Engineer: How does a nanobody grip a surface where acidic side chains, which prefer water, sit among small nonpolar patches and exposed backbone? The target is a rhodanese domain-containing protein from Eubacteriales.

Target sequence: MYKTIPIQYLDQWLEQGYNGRIIDLRSPSSYCQGHISGAENYPFDELMDDPDLLDGSCPLLFYCTRGSESMLVCNLYYRKGYQVVNVANGLRFYRGKYLTDD

Starting nanobody: EVQLLESGGGEVQPGGSLRLSCAASGFTLSSVSMHWYRQAPGKQREWVSTIFRRGSTEYAESVKGRFTISRDNAKNTLYLQMSSLRAEDTAVYYCARQEYGIRARMVWGQGTLVTVKP

Predicted starting complex, target first:
Amino acid sequence: MYKTIPIQYLDQWLEQGYNGRIIDLRSPSSYCQGHISGAENYPFDELMDDPDLLDGSCPLLFYCTRGSESMLVCNLYYRKGYQVVNVANGLRFYRGKYLTDD
Amino acid sequence: EVQLLESGGGEVQPGGSLRLSCAASGFTLSSVSMHWYRQAPGKQREWVSTIFRRGSTEYAESVKGRFTISRDNAKNTLYLQMSSLRAEDTAVYYCARQEYGIRARMVWGQGTLVTVKP
């Protein structure tokens, strides 16, 4: 079963040497207003329409606004044999130091 | 190497129109989501519009109905057609794309200035 981490522990997880991709499943509008530094924007509906947009060459960490869409995406990619990490509860209440609009 | 070059900015009267261009090199423009952003003097950069890989589009509420994002794949060029321009549309306009991979960052063009006269 894949790892799930609550949003309040995301900073610690990243700081412990996570060396994979970070995937923001939210809308481009939400991403532009603030996202986790280094995250790529792949909106949920677009990714579910074409799952082969991501490959399994490295670990993938997924987050969304509330946590439900990231869980569904992680279920999909876990069945494909990918290394995935789910962020529970989503970005809505993120209070850490890696929020950026870059 | 990825490069983005904006052009088409200039001065315009309120209610006028402009078309901005963003010439892309080093990648196939239709293989990624492309964005327009703008930054007015003394303000934070704000998102304006996105065209997704499959061609669907989204717009900031402040520009809906007035701006149209599009692309020409043969010329590898992104466009922003702006109409019904207002003083609050005055800004430097940037095109941008996502870098892929670990610790990805946005790739920005140099910007093109749009001035809507009072």
């Amino acid at each position: 079963m894949y790892k799930t981490i609550p949003i309040q522990y995301l900073d610690q997880w990243l700081e412990q040497g996570y060396n994979g991709r970070i995937i923001d499943l939210r809308s481009p509008s939400s991403y532009c207003q603030g996202h986790i530094s280094g995250a790529e924007n792949y909106p949920f509906d677009e990714l579910m329409d074409d799952p082969d947009l991501l490959d399994g060459s490295c670990p993938l960490l997924f987050y969304c606004t509330r946590g439900s869409e990231s869980m569904l995406v992680c279920n999909l990619y876990y069945r494909k044999g990918y290394q995935v990490v789910n962020v529970a509860n989503g970005l809505r209440f993120y209070r850490g130091k890696y929020l950026t609009d870059d | 190497e990825v490069q983005l070059l904006e052009s088409g900015g200039g001065e315009v009267q309120p209610g006028g129109s402009l078309r901005l261009s963003c010439a892309a090199s080093g990648f196939t423009l239709s293989s990624v989501s492309m964005h327009w952003y703008r930054q007015a003097p003394g303000k934070q950069r704000e998102w304006v519009s996105t065209i997704f890989r499959r061609g669907s589009t989204e717009y900031a509420e402040s520009v809906k109905g007035r701006f149209t994002i599009s692309r020409d794949n043969a010329k590898n060029t992104l466009y922003l057609q702006m109409s019904s321009l207002r003083a609050e549309d005055t800004a430097v306009y940037y095109c941008a794309r996502q870098e892929y991979g670990i610790r990805a960052r946005m790739v920005w063009g140099q910007g093109t200035l749009v001035t809507v006269k009072p």

Analyst: It has to cover the patches while giving buried polar groups new partners. All structures and binding outcomes here are computed, not measured. Numbering runs sequentially along each chain, without an antibody scheme. Every change is to the binder, and each variant is built on and compared with the running best.

Engineer: Will the target be bound less tightly after F52Y/R103P?

Analyst: Yes, far less tightly, by prediction. F52 in CDR2 rests against target P28, P43 and E46, while R103 in CDR3 grazes target G38. The variant has no reliable pose. The added hydroxyl may crowd the interface, or proline may distort CDR3.

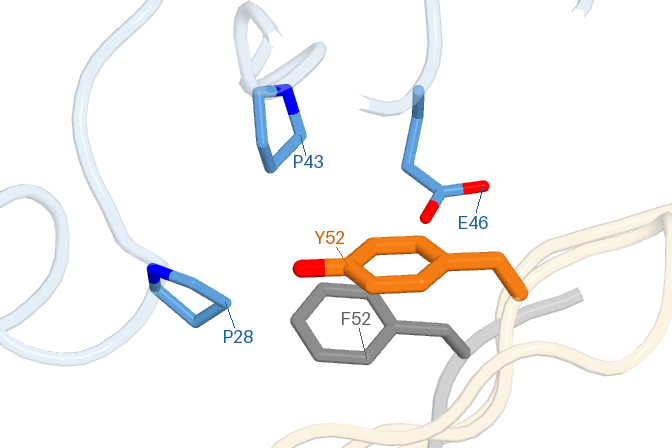
F52Y beside target P28, P43 and E46, with the old side chain gray, the new one orange and target residues blue. In every panel, a dashed line is a polar contact in that particular model; only those that persist from model to model count as bonds in the text.

Engineer: Good or bad for binding: R53P/A104R?

Analyst: Very bad, as modelled. R53 in CDR2 lies against target Y42 and L53. A104 in CDR3 touches target E40 and hydrogen-bonds to target G38, backbone to backbone. No dependable pose emerges; proline could bend CDR2, and arginine may not fit where the backbones meet.

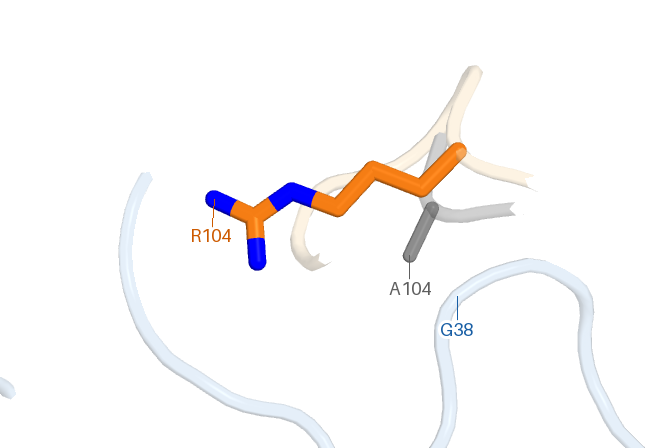
A104R near target G38, with the old binder laid onto the new pose.

Engineer: Is S33Y/R105K a weaker or stronger partner for the target?

Analyst: Much weaker, the prediction suggests. S33 in CDR1 just reaches target E46, and R105 in CDR3 forms a salt bridge with target D102. The new contacts are uncertain. Tyrosine may be too bulky, or lysine may bridge less well despite keeping the charge.

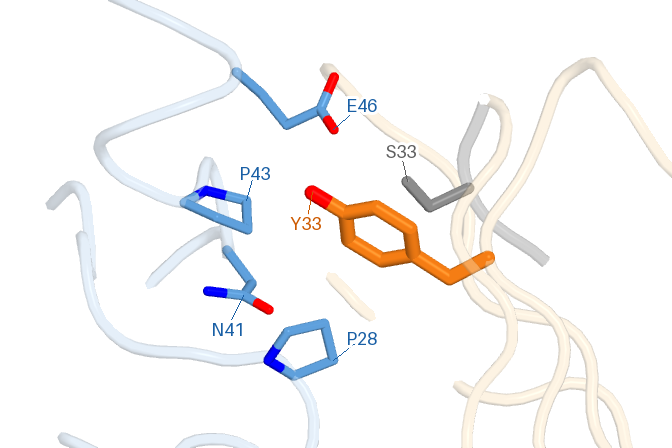
S33Y with target P28, N41, P43 and E46.

Engineer: I only have budget for variants that improve binding. Does F52S/I102R qualify?

Analyst: It doesn't; predicted binding goes down. Serine removes the ring lying on target P28, P43 and E46, and arginine puts a charge where I102 in CDR3 covers target G20. Lost nonpolar packing is plausible, but the pose is too uncertain to confirm it.

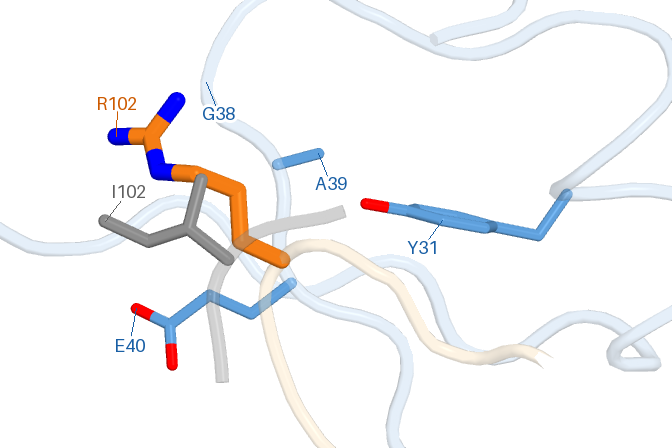
I102R with target Y31, G38, A39 and E40, the old binder overlaid on the new pose.

Engineer: Does S33N/Y100K loosen the hold on the target?

Analyst: No, the modelled hold is tighter, and this becomes the running best. N33 hydrogen-bonds to target E46, which serine only brushed. In CDR3, K100 gives up tyrosine's packing against target Y42 and lightly touches target R21, E40 and Y42. Either the new bond or a positive charge near that glutamate could help.

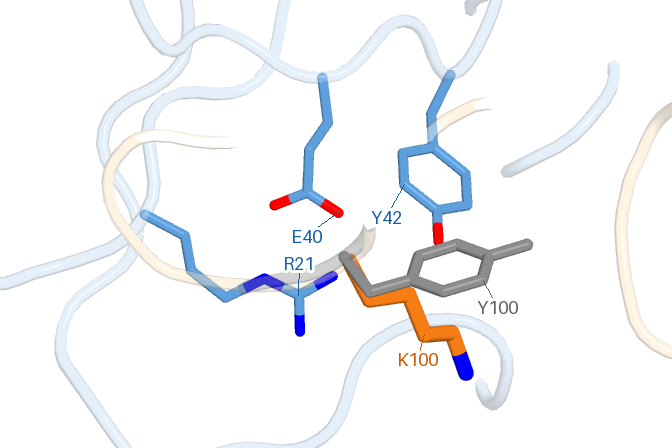
Y100K with target R21, E40 and Y42.

Engineer: Is N33D/S56K good or bad for binding?

Analyst: Good, by prediction, so both carry forward. D33 loses the hydrogen bond to target E46 and skims target N41. K56 in CDR2 just reaches target E46, where serine had no steady contact. Binder R54 switches a salt bridge from target D50 to D49, and binder M106 leaves target D102. Lysine may suit these acidic surroundings, though such light contacts explain little.

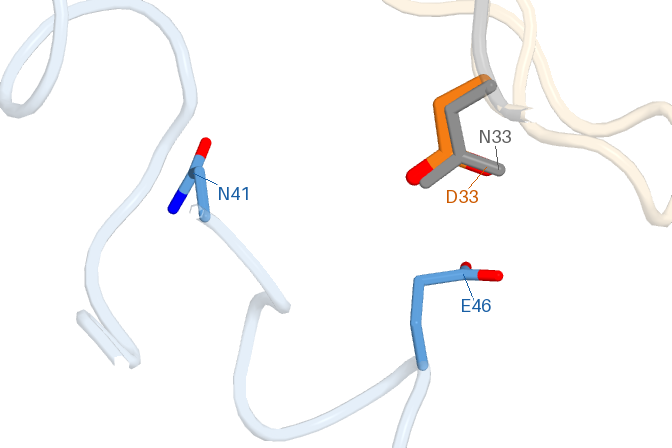
N33D with target N41 and E46.

Engineer: Does D33S/A104N make a weaker or stronger partner?

Analyst: A far weaker one is expected, with no trustworthy pose. D33 has only a glancing contact with target N41, whereas A104 pairs with the backbone of target G38. Asparagine might crowd that pairing, although losing the aspartate could also matter.

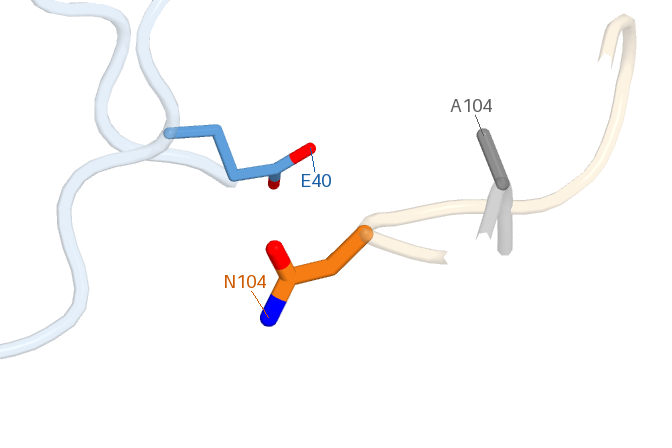
A104N near target E40, with the old binder laid onto the new pose.

Engineer: Does R54Y/Q98H earn a place in my budget?

Analyst: It doesn't; computed binding falls sharply. R54 in CDR2 forms salt bridges with target E46 and D49. Q98 in CDR3 hydrogen-bonds to target Y31 and the backbone of target A39 and N41. The variant cannot be placed reliably. Tyrosine lacks the charge, and histidine probably cannot reproduce the amide's bonding pattern.

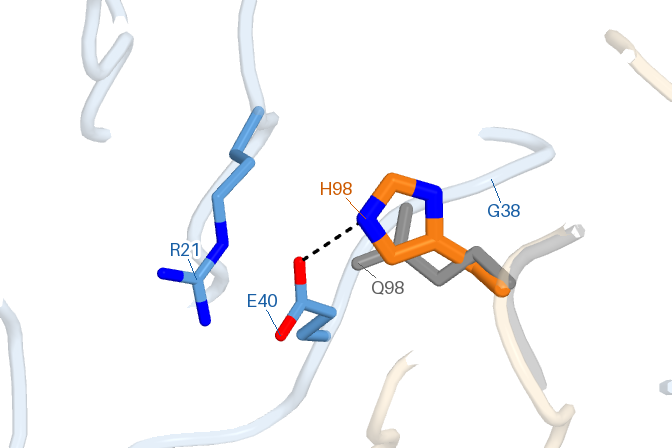
Q98H with target R21, G38 and E40, the old binder overlaid on the new pose.

Engineer: Will binding be looser after Q98M/G101Y?

Analyst: Yes, much looser, as modelled. M98 rests against target Y31 and E40 but loses glutamine's hydrogen bonds. In CDR3, Y101 leans on target R21, while glycine's backbone bond to target E40 disappears. Binder E58 also comes close to the like-charged target E46. Packing seems a poor substitute for those polar bonds.

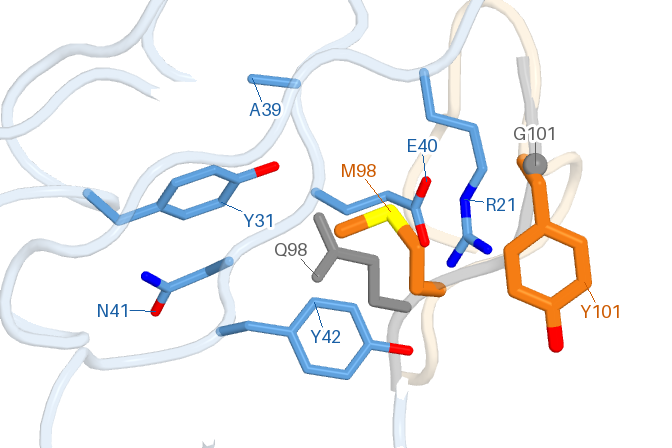
Q98M/G101Y with target R21, Y31, A39, E40, N41 and Y42.

Engineer: Good or bad for binding: R54I/I102Q?

Analyst: Very bad, the prediction says, and the pose is unresolved. Isoleucine cannot keep R54's salt bridges to target E46 and D49. Glutamine puts a polar amide where I102 covers target N19 and G20. Each site may be receiving chemistry that suits it less.

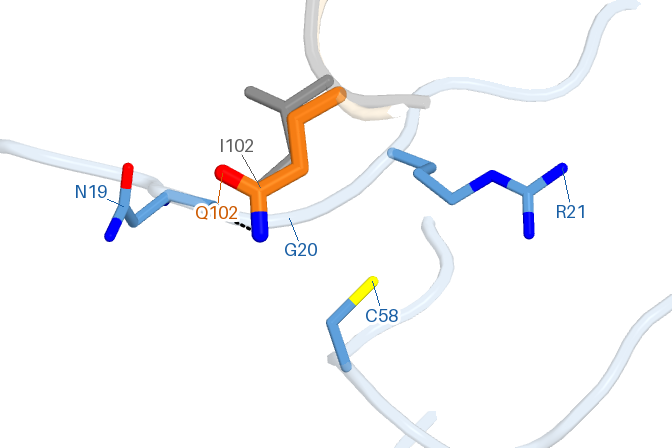
I102Q with target N19, G20, R21 and C58.

Engineer: Is F52L/G101F a weaker or stronger partner?

Analyst: Weaker, it appears from the model. L52 keeps target P28 but loses P43 and E46, and F101 only brushes target E40, without glycine's backbone bond. Binder H35 and Y37 gain contacts with target C32, and binder R45 bridges to target D101, while binder W47, R53 and R54 each lose a contact. The CDR3 loop may need glycine's flexibility to present its backbone.

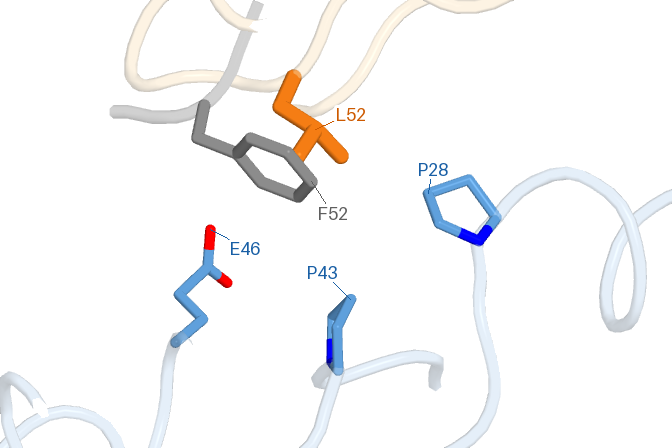
F52L with target P28, P43 and E46.

Engineer: I can only fund improvements. Does R53G/Q98L qualify?

Analyst: It doesn't; predicted binding drops steeply. Glycine removes the side chain resting on target L53, and leucine cannot make Q98's hydrogen bonds to target Y31, A39 and N41. Either loss could be responsible, and no reliable pose separates them.

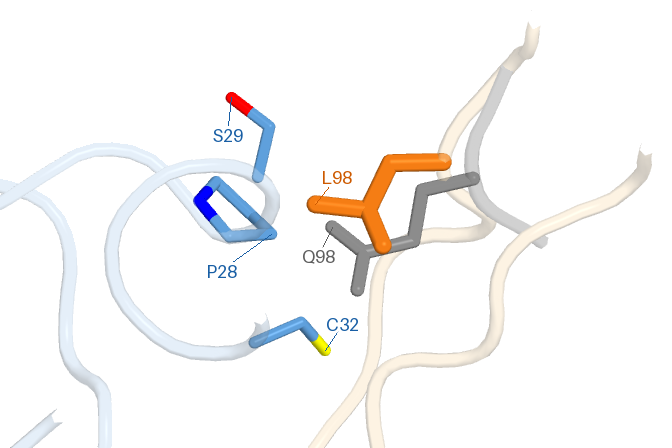
Q98L with target P28, S29 and C32, the old binder overlaid on the new pose.

Engineer: Will the target be held less tightly after R53E/G101N?

Analyst: Yes, far less tightly, by prediction. R53 touches target L53 and G101 bonds to target E40, but their replacements cannot be placed with confidence. Glutamate may be repelled by nearby target acids, and asparagine may disturb the glycine's loop.

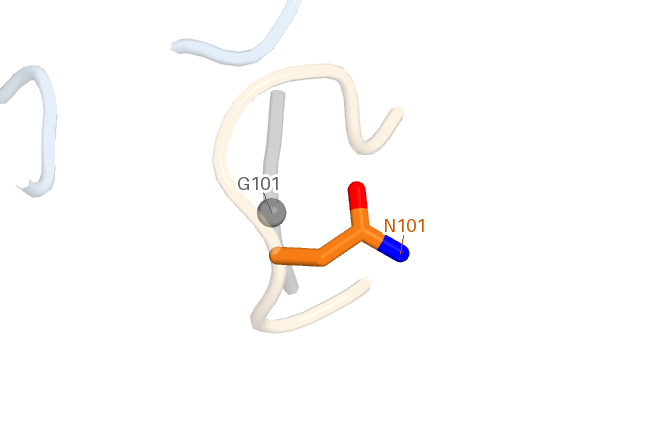
G101N with the old binder laid onto the new pose and no target residue close enough to draw.

Engineer: Is F52V/R103N good or bad for binding?

Analyst: Good, as computed, making it the running best. V52 keeps only target P28 of the ring's partners, and N103 grazes target G38 as arginine did. Binder H35 now meets target C32, binder Y37 hydrogen-bonds to that residue's backbone, and binder R45 bridges to target D101. Binder W47, R53 and A104 lose packing against target P28, L53 and E40, respectively. A smaller residue at 52 may let the framework settle closer. F52L/G101F gains the same contacts yet fares worse, perhaps because it sacrifices G101.

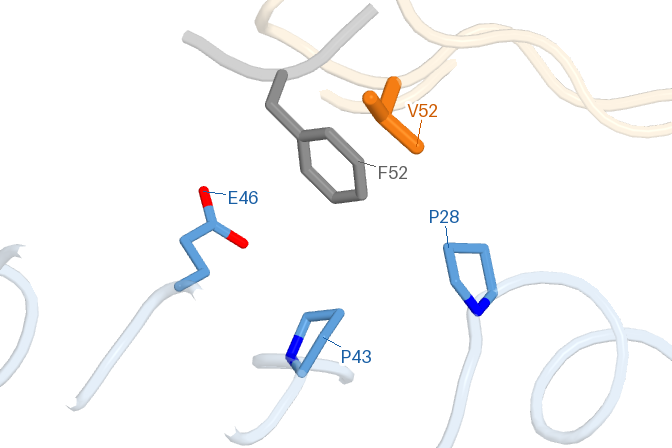
F52V with target P28, P43 and E46.

Engineer: Is R53E/Q98N a weaker or stronger partner?

Analyst: Much weaker, the model suggests, without a dependable pose. R53 now forms a salt bridge with target E46, so reversing its charge invites repulsion. Asparagine keeps Q98's amide but may be too short to reach target Y31 and N41.

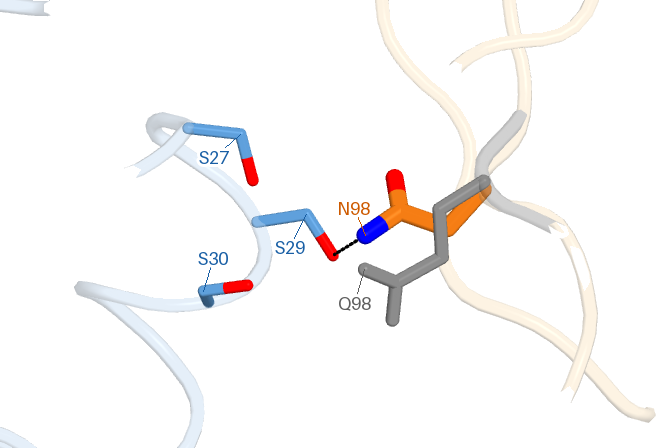
Q98N with target S27, S29 and S30, the old binder overlaid on the new pose.

Engineer: Does D33S/N103L qualify for the budget?

Analyst: It doesn't; expected binding goes down. S33 loses aspartate's faint contacts with target P28 and N41, while L103 still only skims target G38. Binder R53 gains contacts with target N41, Y42 and E46, and binder I102 leaves target C58. These contacts don't clearly explain the decline.

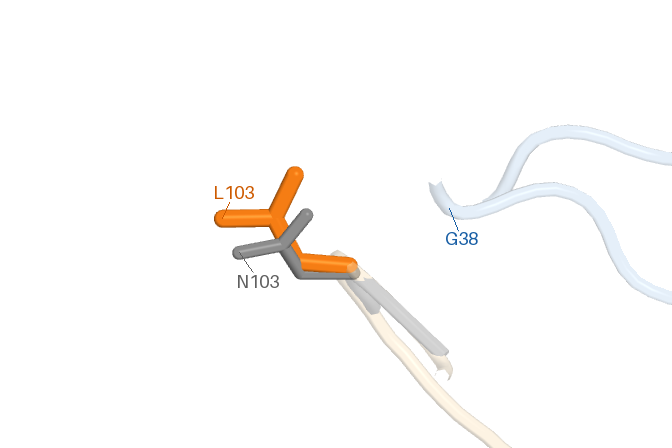
N103L beside target G38.

Engineer: Will the target be bound less tightly after Q98G/A104Y?

Analyst: Yes, a large loss is predicted, and the pose is uncertain. Glycine deletes the side chain bonding to target Y31 and N41. Tyrosine adds bulk where A104 meets the backbone of target G38, possibly forcing the chains apart.

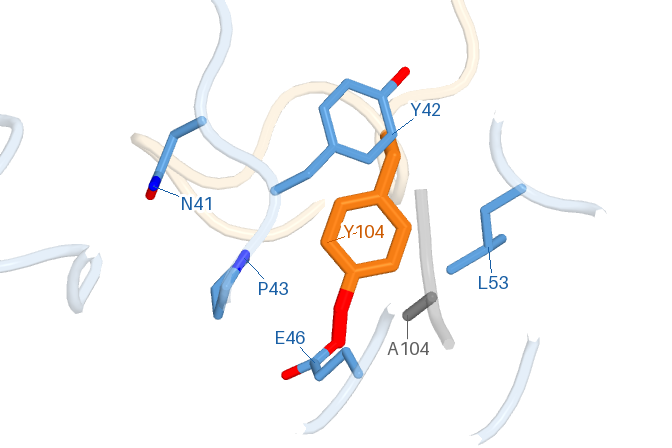
A104Y with target N41, Y42, P43, E46 and L53, the old binder overlaid on the new pose.

Engineer: Good or bad for binding: D33A/R54L?

Analyst: Bad, as modelled. D33 lightly touches target P28 and N41, and R54 now only brushes target D50. Neither replacement makes a steady contact. Longer-range charge effects may matter, but the contacts leave the cause open.

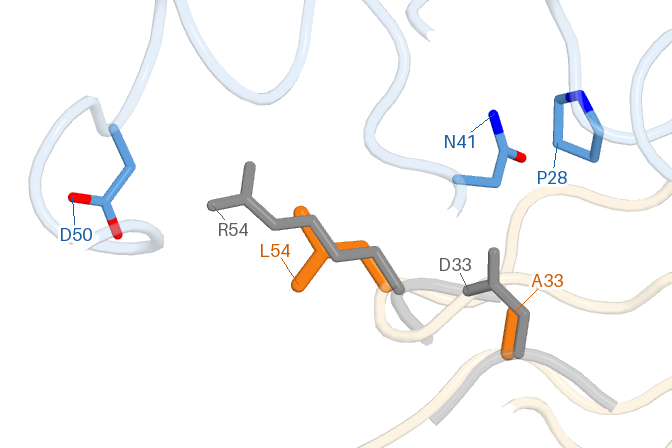
D33A/R54L with target P28, N41 and D50.

Engineer: Which design is best overall?

Analyst: The one carrying S33D/F52V/S56K/Y100K/R103N relative to the start. It is predicted to bind far better, with a confidently modelled interface.

Its sequence: EVQLLESGGGEVQPGGSLRLSCAASGFTLSSVDMHWYRQAPGKQREWVSTIVRRGKTEYAESVKGRFTISRDNAKNTLYLQMSSLRAEDTAVYYCARQEKGINARMVWGQGTLVTVKP

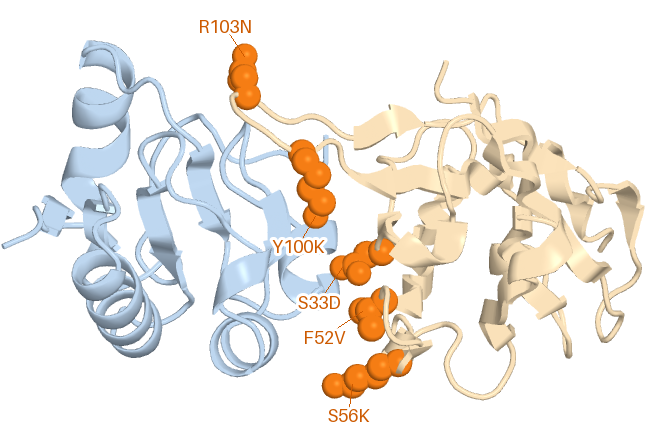
The whole final complex, with the target pale blue, the binder pale orange and side chains that differ from the start as orange spheres.

Engineer: What does this target want from a binder?

Analyst: The changes come in pairs, so individual preferences are inferences. In CDR3, the predictions favor glutamine at 98 for bonding to target Y31 and N41, glycine at 101 and alanine at 104 for backbone bonds to target E40 and G38, and nonpolar I102 against target G20 and C58. Binder K100 lies along target E40 and Y42.

In CDR2, they favor compact, nonpolar V52 on target P28, and positive charges at 53, 54 and 56, with R53 bridging to target E46. Aspartate is favored at binder position 33, for unclear reasons. Binder H35, Y37 and W47 gather around target C32, while framework R45 and W108 engage target D101 and D102.

The predictions argue against replacing binder Q98, enlarging G101 or A104, making I102 polar, or stripping positive charge from CDR2.